# Designing a minibinder against dTDP-glucose pyrophosphorylase

A glutamine projects from a helix of our target, dTDP-glucose pyrophosphorylase from Lactobacillaceae, right where a loop and a helix of an 86-residue minibinder converge. All structures and binding outcomes here are computer predictions, not measurements.

Target sequence: MDKVILDPNILRKYTLNKYIEAERKNRYIAADLKRKATAYARDVFLQAITYNVSFSWPTKLKFDWYLPDRRIDPDNWTFTQKFIFDGMQRAQIGKRVFLDNDNVKNIKGFDHDFYVDKENPRLEIYEMEVVHEI

Starting binder: MKDKIVRFDPDNLVKFLFRLLKVALEESDDEGEFEKKAKQLGEIFGNPGRIVKIARALFKAYKENPNLSEEEFEEIVLEADKEYNQ

The two are predicted to dock like this:
């Protein structure tokens, strides 16, 4: 199964609490944080395109978090999903785009699971089977 | 069965750039279309002139030998990038 890997040590800069801090300072700081988070995710999914890794939309997505420690709560981590989907939509080479729109037509659901792995911290993203009606 | 696991390495920017330009070249019908895509990539990385110069070197090399290996593509990117900074 094909997987795309992101770095929690990068994503920790863009958690919910970081975004709230930026918004409280001023809107330009928050906009810059969003821009940087989206650019990181975009570059990850641009690389996925260059390896011919893609998701077969519509799909459900699995997010397996292997965290370096337990200091940051799960709801802070899952907030970064917004920037990850924005990055997928901006990952484009010519007519090839990783995700054309982050709507319910394309994204049928997502699950997040959390583990600790101090030696190899990572976020793994991959497709899950879409459950069909009986 | 070989699963692909894609992990972005920000410290290997040359390999990343090479792969992006290789895809742009393969998806293009002519040099003009390829340079347009290369310029768009250069705007993303903040230096469209540098990336377009690299793209021209790649197109010239591809025209002379359409069967360039991945290693040969990478060498062309490295050489063109050095010349741009001189």
């Amino acid at each position: 199964m094909d997987k795309v890997i992101l770095d929690p040590n990068i994503l920790r800069k863009y958690t919910l609490n970081k975004y709230i801090e930026a918004e409280r300072k001023n809107r330009y700081i928050a906009a810059d944080l969003k821009r940087k988070a989206t650019a990181y995710a975009r570059d990850v999914f641009l690389q996925a395109i260059t390896y011919n890794v893609s998701f077969s939309w519509p799909t459900k997505l699995k997010f397996d978090w292997y965290l370096p420690d337990r200091r940051i709560d799960p709801d802070n981590w899952t907030f970064t999903q917004k920037f990850i989907f924005d990055g997928m939509q901006r990952a484009q080479i010519g007519k090839r785009v990783f995700l054309d729109n982050d709507n319910v037509k394309n994204i049928k659901g997502f699950d997040h699971d959390f583990y600790v792995d101090k030696e190899n911290p990572r976020l793994e993203i991959y497709e899950m089977e879409v459950v069909h009606e009986i | 069965m070989k699963d692909k696991i894609v992990r972005f390495d920000p410290d290997n920017l040359v390999k990343f750039l090479f792969r992006l330009l290789k895809v742009a070249l393969e998806e293009s019908d002519d040099e003009g279309e390829f340079e347009k895509k290369a310029k768009q990539l250069g705007e993303i990385f903040g230096n469209p002139g540098r990336i377009v110069k690299i793209a021209r070197a790649l197109f010239k090399a591809y025209k002379e030998n359409p069967n360039l290996s991945e290693e040969e593509f990478e060498e062309i990117v490295l050489e063109a990038d050095k010349e741009y900074n001189q």

That glutamine is target Q47, and binder V6, R7, F8 and F16 surround it. The binder's opening loop also pairs, backbone to backbone, with target K3 and I5. Each variant mutates the running best, initially the starting binder, and is compared with it.

## V to I at position 6

This variant is thought to leave the binder about as able to bind. Binder V6, in the opening loop, rests against target Q47, A48, Y51 and V53. Isoleucine keeps its branched, greasy character, but the variant cannot be placed reliably, so its fit is uncertain. Valine stays.

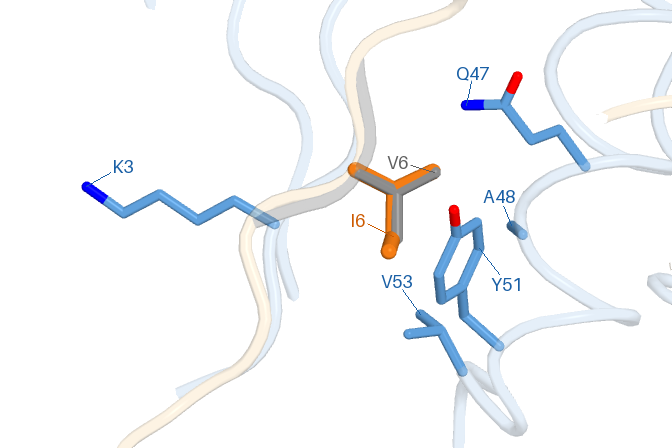
V to I at position 6 beside target K3, Q47, A48, Y51 and V53, with the old side chain gray, the new one orange and target residues blue. These views use one predicted model apiece and draw its polar contacts as dashes; only those that persist from model to model count as bonds in the text.

## K to R at position 15

The predicted effect on target engagement is negligible. Binder K15, on the first helix, only grazes target Y51. Arginine preserves the charge at this peripheral spot, though its placement is uncertain. We keep lysine.

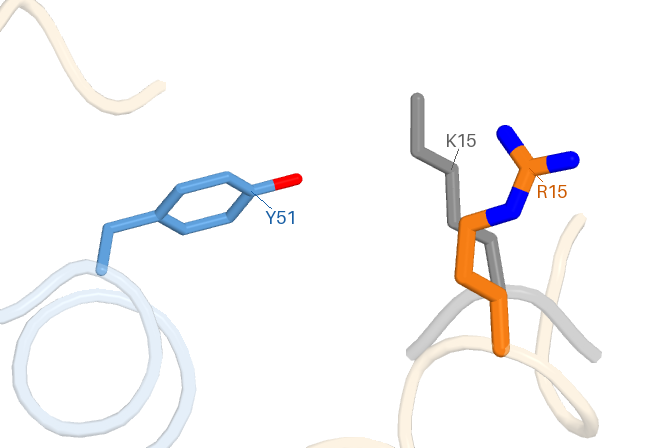
K to R at position 15, near target Y51.

## V to G at position 6 and R to D at position 7

Think of this pair as a predicted downgrade. Binder R7 hydrogen-bonds to target Q47, N120 and the P121 backbone. Aspartate is shorter and oppositely charged, while glycine removes the neighboring side chain and loosens the loop. Either could be responsible, and no dependable pose emerges. Both are dropped.

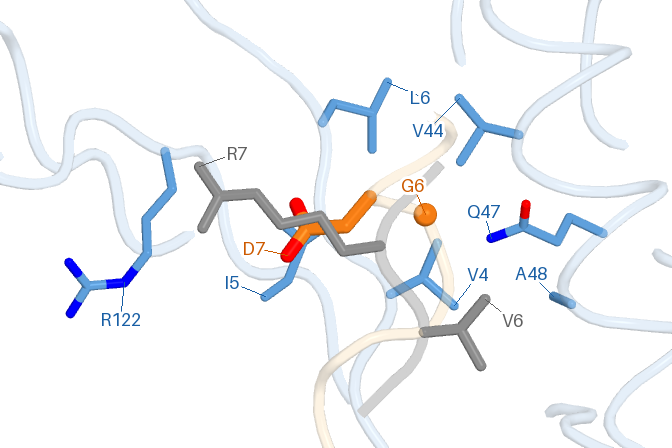
V to G at position 6 and R to D at position 7, laid onto the earlier pose near target I5, Q47, A48 and R122.

## R to N at position 19

This mutation is expected to leave the binder less able to bind. Binder R19 reaches from the first helix to lie against target T50 and Y51. Asparagine may be too short to cover them, although the model settles on no clear pose. Arginine remains.

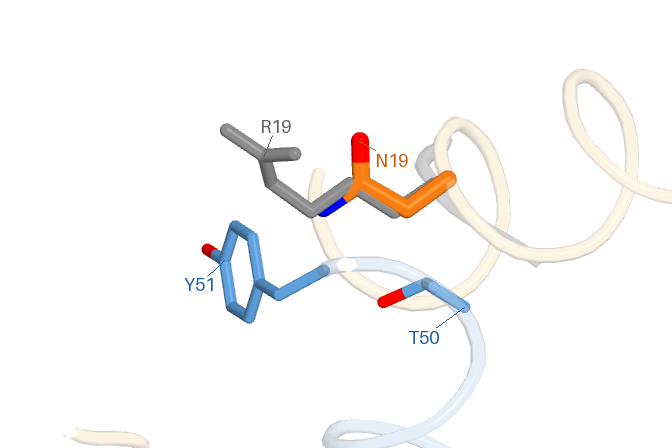
R to N at position 19, beside target T50 and Y51.

## K to R at position 4 and E to L at position 27

Modelled target engagement improves, and this variant becomes the running best. In the loop, binder R4 adds a salt bridge to target D2 and moves a hydrogen bond from the backbone of target Y51 to that of N52. On the first helix, position 27 gives up its salt bridge to target R96, but leucine lies against both R96 and the hydrophobic I93. Binder I44 also meets target R42. Both mutations make chemical sense, and we cannot divide the credit.

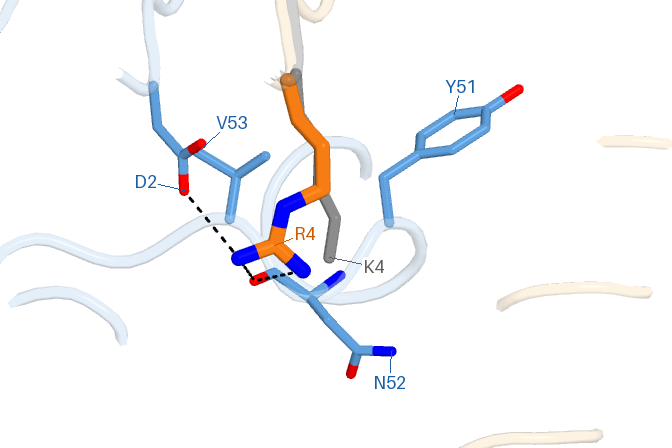
K to R at position 4, with target D2, Y51, N52 and V53.

## F to I at position 8 and L to M at position 20

Count this pair as a large predicted downgrade. Binder F8 spreads its ring over target D43, V44 and Q47, while binder L20 sits against L46, T50 and I93. Losing the flat ring or introducing flexible methionine could disturb that fit, but the variant has no trustworthy pose. Neither mutation is kept.

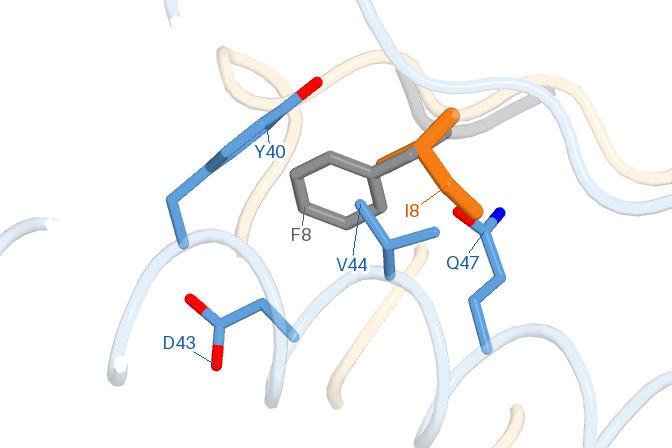
F to I at position 8, facing target Y40, D43, V44 and Q47.

## K to I at position 2

The variant is thought to bind about as well as the running best. Binder K2, at the loop's tip, makes a backbone hydrogen bond with target M1. Isoleucine merely brushes target D2, and binder I5 loses contact with target K3. These edge contacts seem to matter little here. Lysine stays.

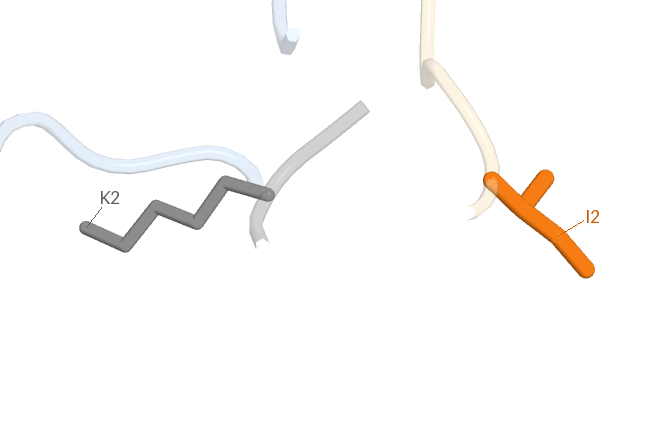
K to I at position 2, with the old binder laid onto the new pose and no target residue close enough to draw.

## I to V at position 44

Predicted engagement falls. This second-helix position touches target R42 with either side chain, but binder L27 now loses target I93. Removing one carbon may subtly shift how the helices sit. We retain isoleucine.

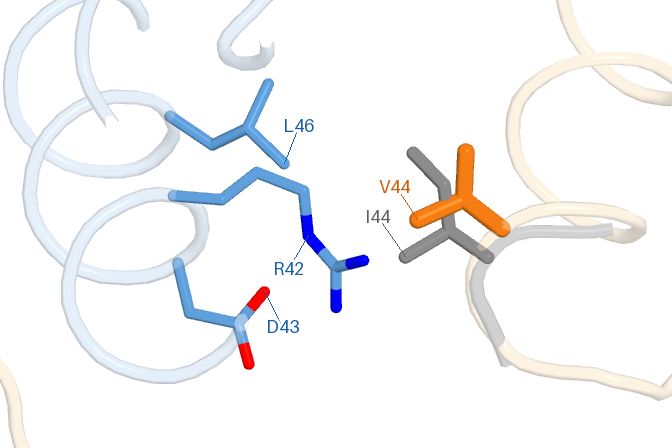
I to V at position 44, near target R42, D43 and L46.

## V to A at position 6 and V to S at position 23

Think of these mutations as a steep downgrade in predicted binding. Alanine shrinks the loop side chain facing target A48 and V53. Serine puts a small polar group where binder V23, on the first helix, covers target T50 and I93. No reliable pose is found, and this variant alone cannot separate the effects. It is set aside.

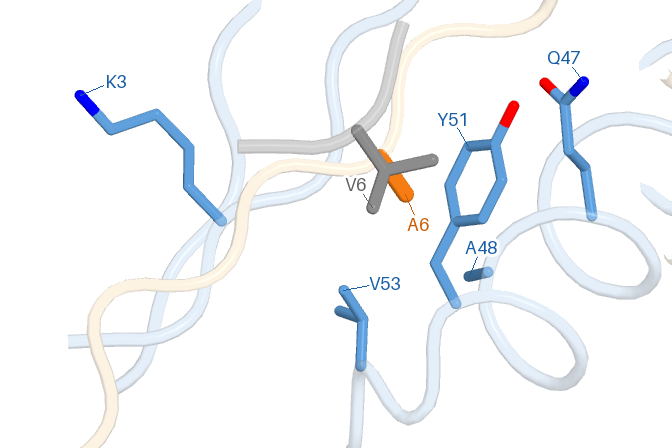
V to A at position 6 in the double variant, with target K3, Q47, A48, Y51 and V53.

## V to A at position 6

Alone, this mutation is expected to make the binder better able to bind, and it joins the running best. Binder A6 keeps the backbone bonds to target K3 and I5 and still touches A48 and V53, while releasing Q47 and Y51. The backbone bond to target Q47 passes from binder R7 to F8, and binder R4 and I5 each shed a contact.

A smaller side chain may let the loop settle differently, though isoleucine's neutral result argues against a simple size rule. The comparison also points to serine at position 23 as the liability in the previous variant.

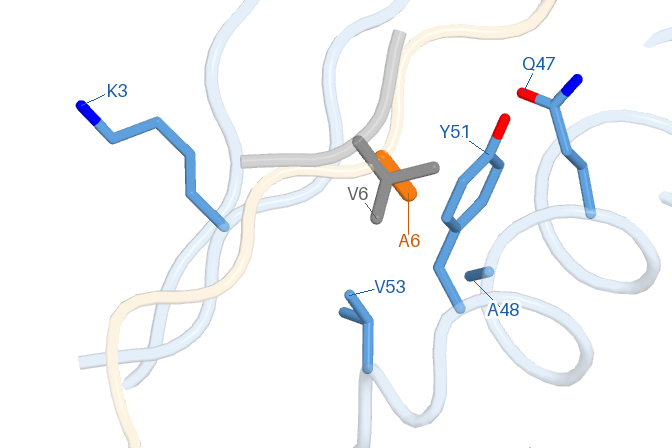
V to A at position 6, with target K3, Q47, A48, Y51 and V53.

## F to L at position 45

Computed engagement improves, so leucine is carried forward. Binder F45, on the second helix, has no steady target contact, and L45 only skims target R42, D43 and L46. The gains lie nearby: binder Q40 meets target G94, while binder I44 touches Q92 and makes a backbone hydrogen bond to R42. Binder F8 loses its bond to target Q47. Removing the ring plausibly lets this helix sit closer.

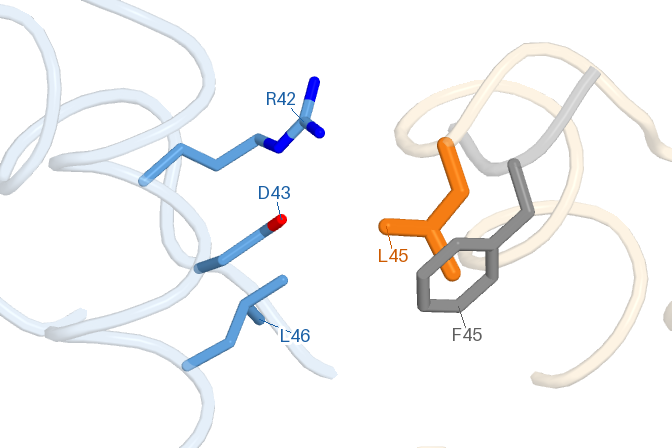
F to L at position 45, near target R42, D43 and L46.

## R to M at position 7 and L to F at position 41

Read this pair as a major predicted downgrade. Methionine cannot reproduce the side-chain hydrogen bonds from binder R7 to target N120 and P121. Phenylalanine adds bulk where binder L41, on the second helix, meets target I93. Without a credible pose, both remain suspects, and both are discarded.

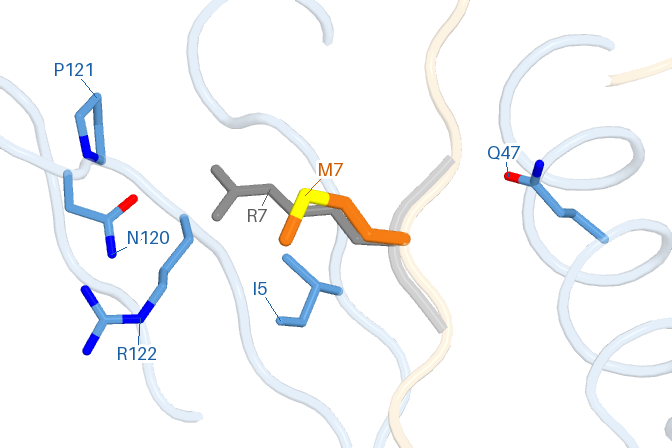
R to M at position 7, among target I5, Q47, N120, P121 and R122.

## I to L at position 44

This variant is thought to be about as able to bind. Leucine keeps the backbone bond and packing with target R42 and trades Q92 for L46, while binder Q40 loses packing against target G94. Given the valine result, side-chain size may matter more here than branching. Isoleucine stays.

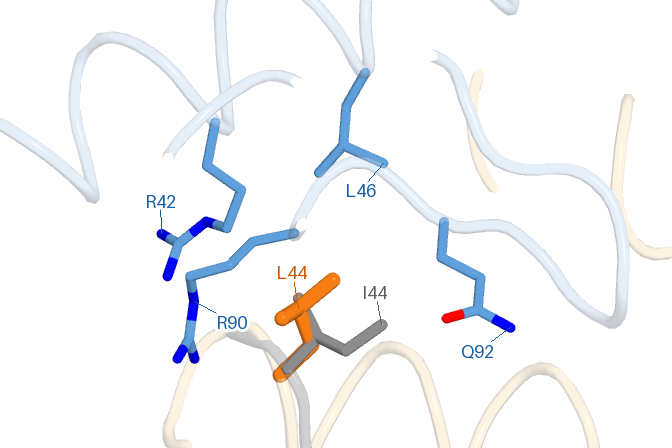
I to L at position 44, with target R42, L46, R90 and Q92.

## K to V at position 2 and K to Y at position 37

Predicted engagement is reduced. Binder position 2 loses its faint contacts, while position 37, on the second helix, still touches target G94. However, binder Q40 loses both its hydrogen bond and packing with G94, and binder I44 loses target Q92. Tyrosine might crowd this target loop, but its effect is not isolated. Both lysines remain.

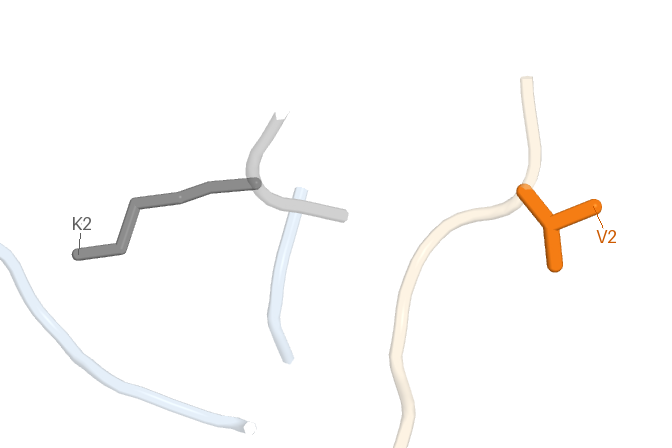
K to V at position 2, with the old binder laid onto the new pose and no target residue near enough to show.

## P to K at position 10

Think of this mutation as a predicted downgrade. Binder P10 grazes target I10, and lysine makes fuller contact, so the contacts do not explain the loss. Proline's rigidity may help shape the loop, and we keep it.

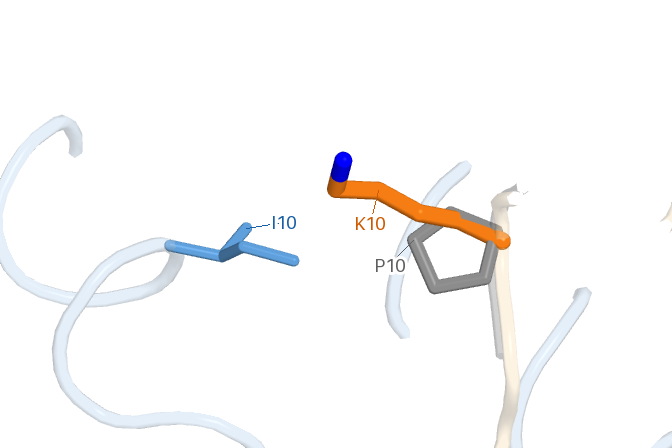
P to K at position 10, beside target I10.

## L to Y at position 45

The binder is expected to become far less able to bind. Tyrosine touches and hydrogen-bonds to target D43, and binder F8 regains its bond to target Q47. Yet binder Q40 loses target G94, and binder L41 loses I93. As with phenylalanine, a ring here seems to hold the second helix away from that target loop. Leucine stays.

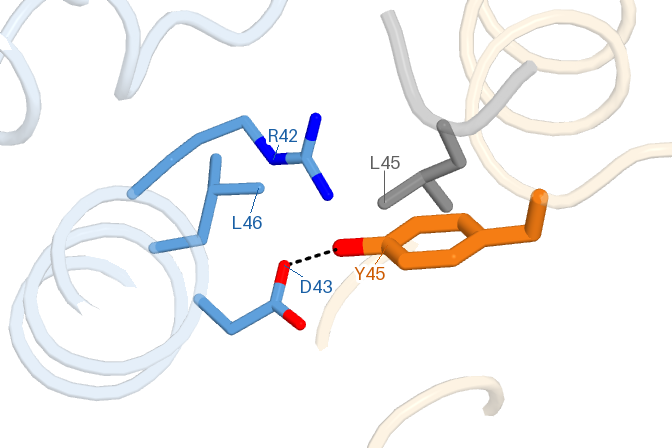
L to Y at position 45, with target R42, D43 and L46.

## F to A at position 8 and L to V at position 45

Modelled engagement drops sharply. Alanine removes the binder ring covering target Y40, D43, V44 and Q47, and valine shortens the side chain near target R42, D43 and L46. The lost ring is a plausible cause, but the mutations come together and yield no firm pose. Neither is adopted.

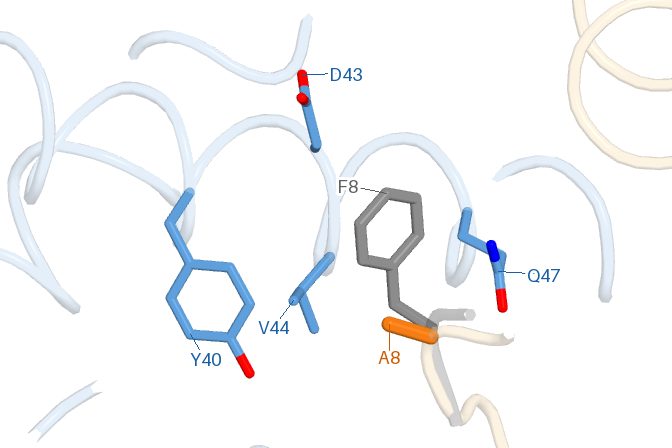
F to A at position 8, facing target Y40, D43, V44 and Q47.

## The resulting binder

The best design carries K to R at position 4, V to A at position 6, E to L at position 27 and F to L at position 45. Its interface is modelled with confidence, and it is predicted to bind far better than the starting binder.

Final binder: MKDRIARFDPDNLVKFLFRLLKVALELSDDEGEFEKKAKQLGEILGNPGRIVKIARALFKAYKENPNLSEEEFEEIVLEADKEYNQ

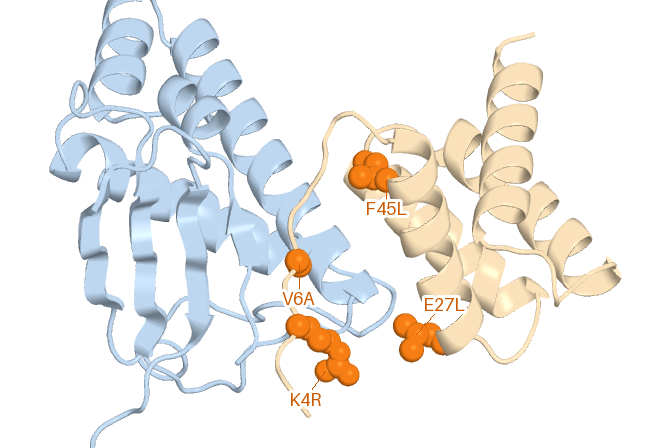
The final complex, with the target pale blue, the binder pale orange and the mutated side chains as orange spheres.

## What this target wants from a binder

The predictions favor a loop that pairs with the backbone of target K3 and I5, with alanine at binder position 6. They also favor keeping binder R7 for hydrogen bonds and an aromatic F8 over the helix bearing Q47, although those two are mutated only alongside other positions. Binder R4 and L27 help as a pair, but the salt bridge of R4 and the contacts of L27 do not persist in the final model.

On the binder's first helix, hydrophobic F16, L20 and V23 cover the patch around target L46, T50 and I93, and the long R19 reaches T50 and Y51. On the second, the models prefer isoleucine or leucine at position 44 and leucine at 45, with binder Q40 and L41 meeting target G94 and I93.

The predictions disfavor rings at binder position 45, serine at 23, shorter side chains at 19 and 44, and lysine in place of P10. A new hydrogen bond appears to be worth little if it costs the fit of a whole helix.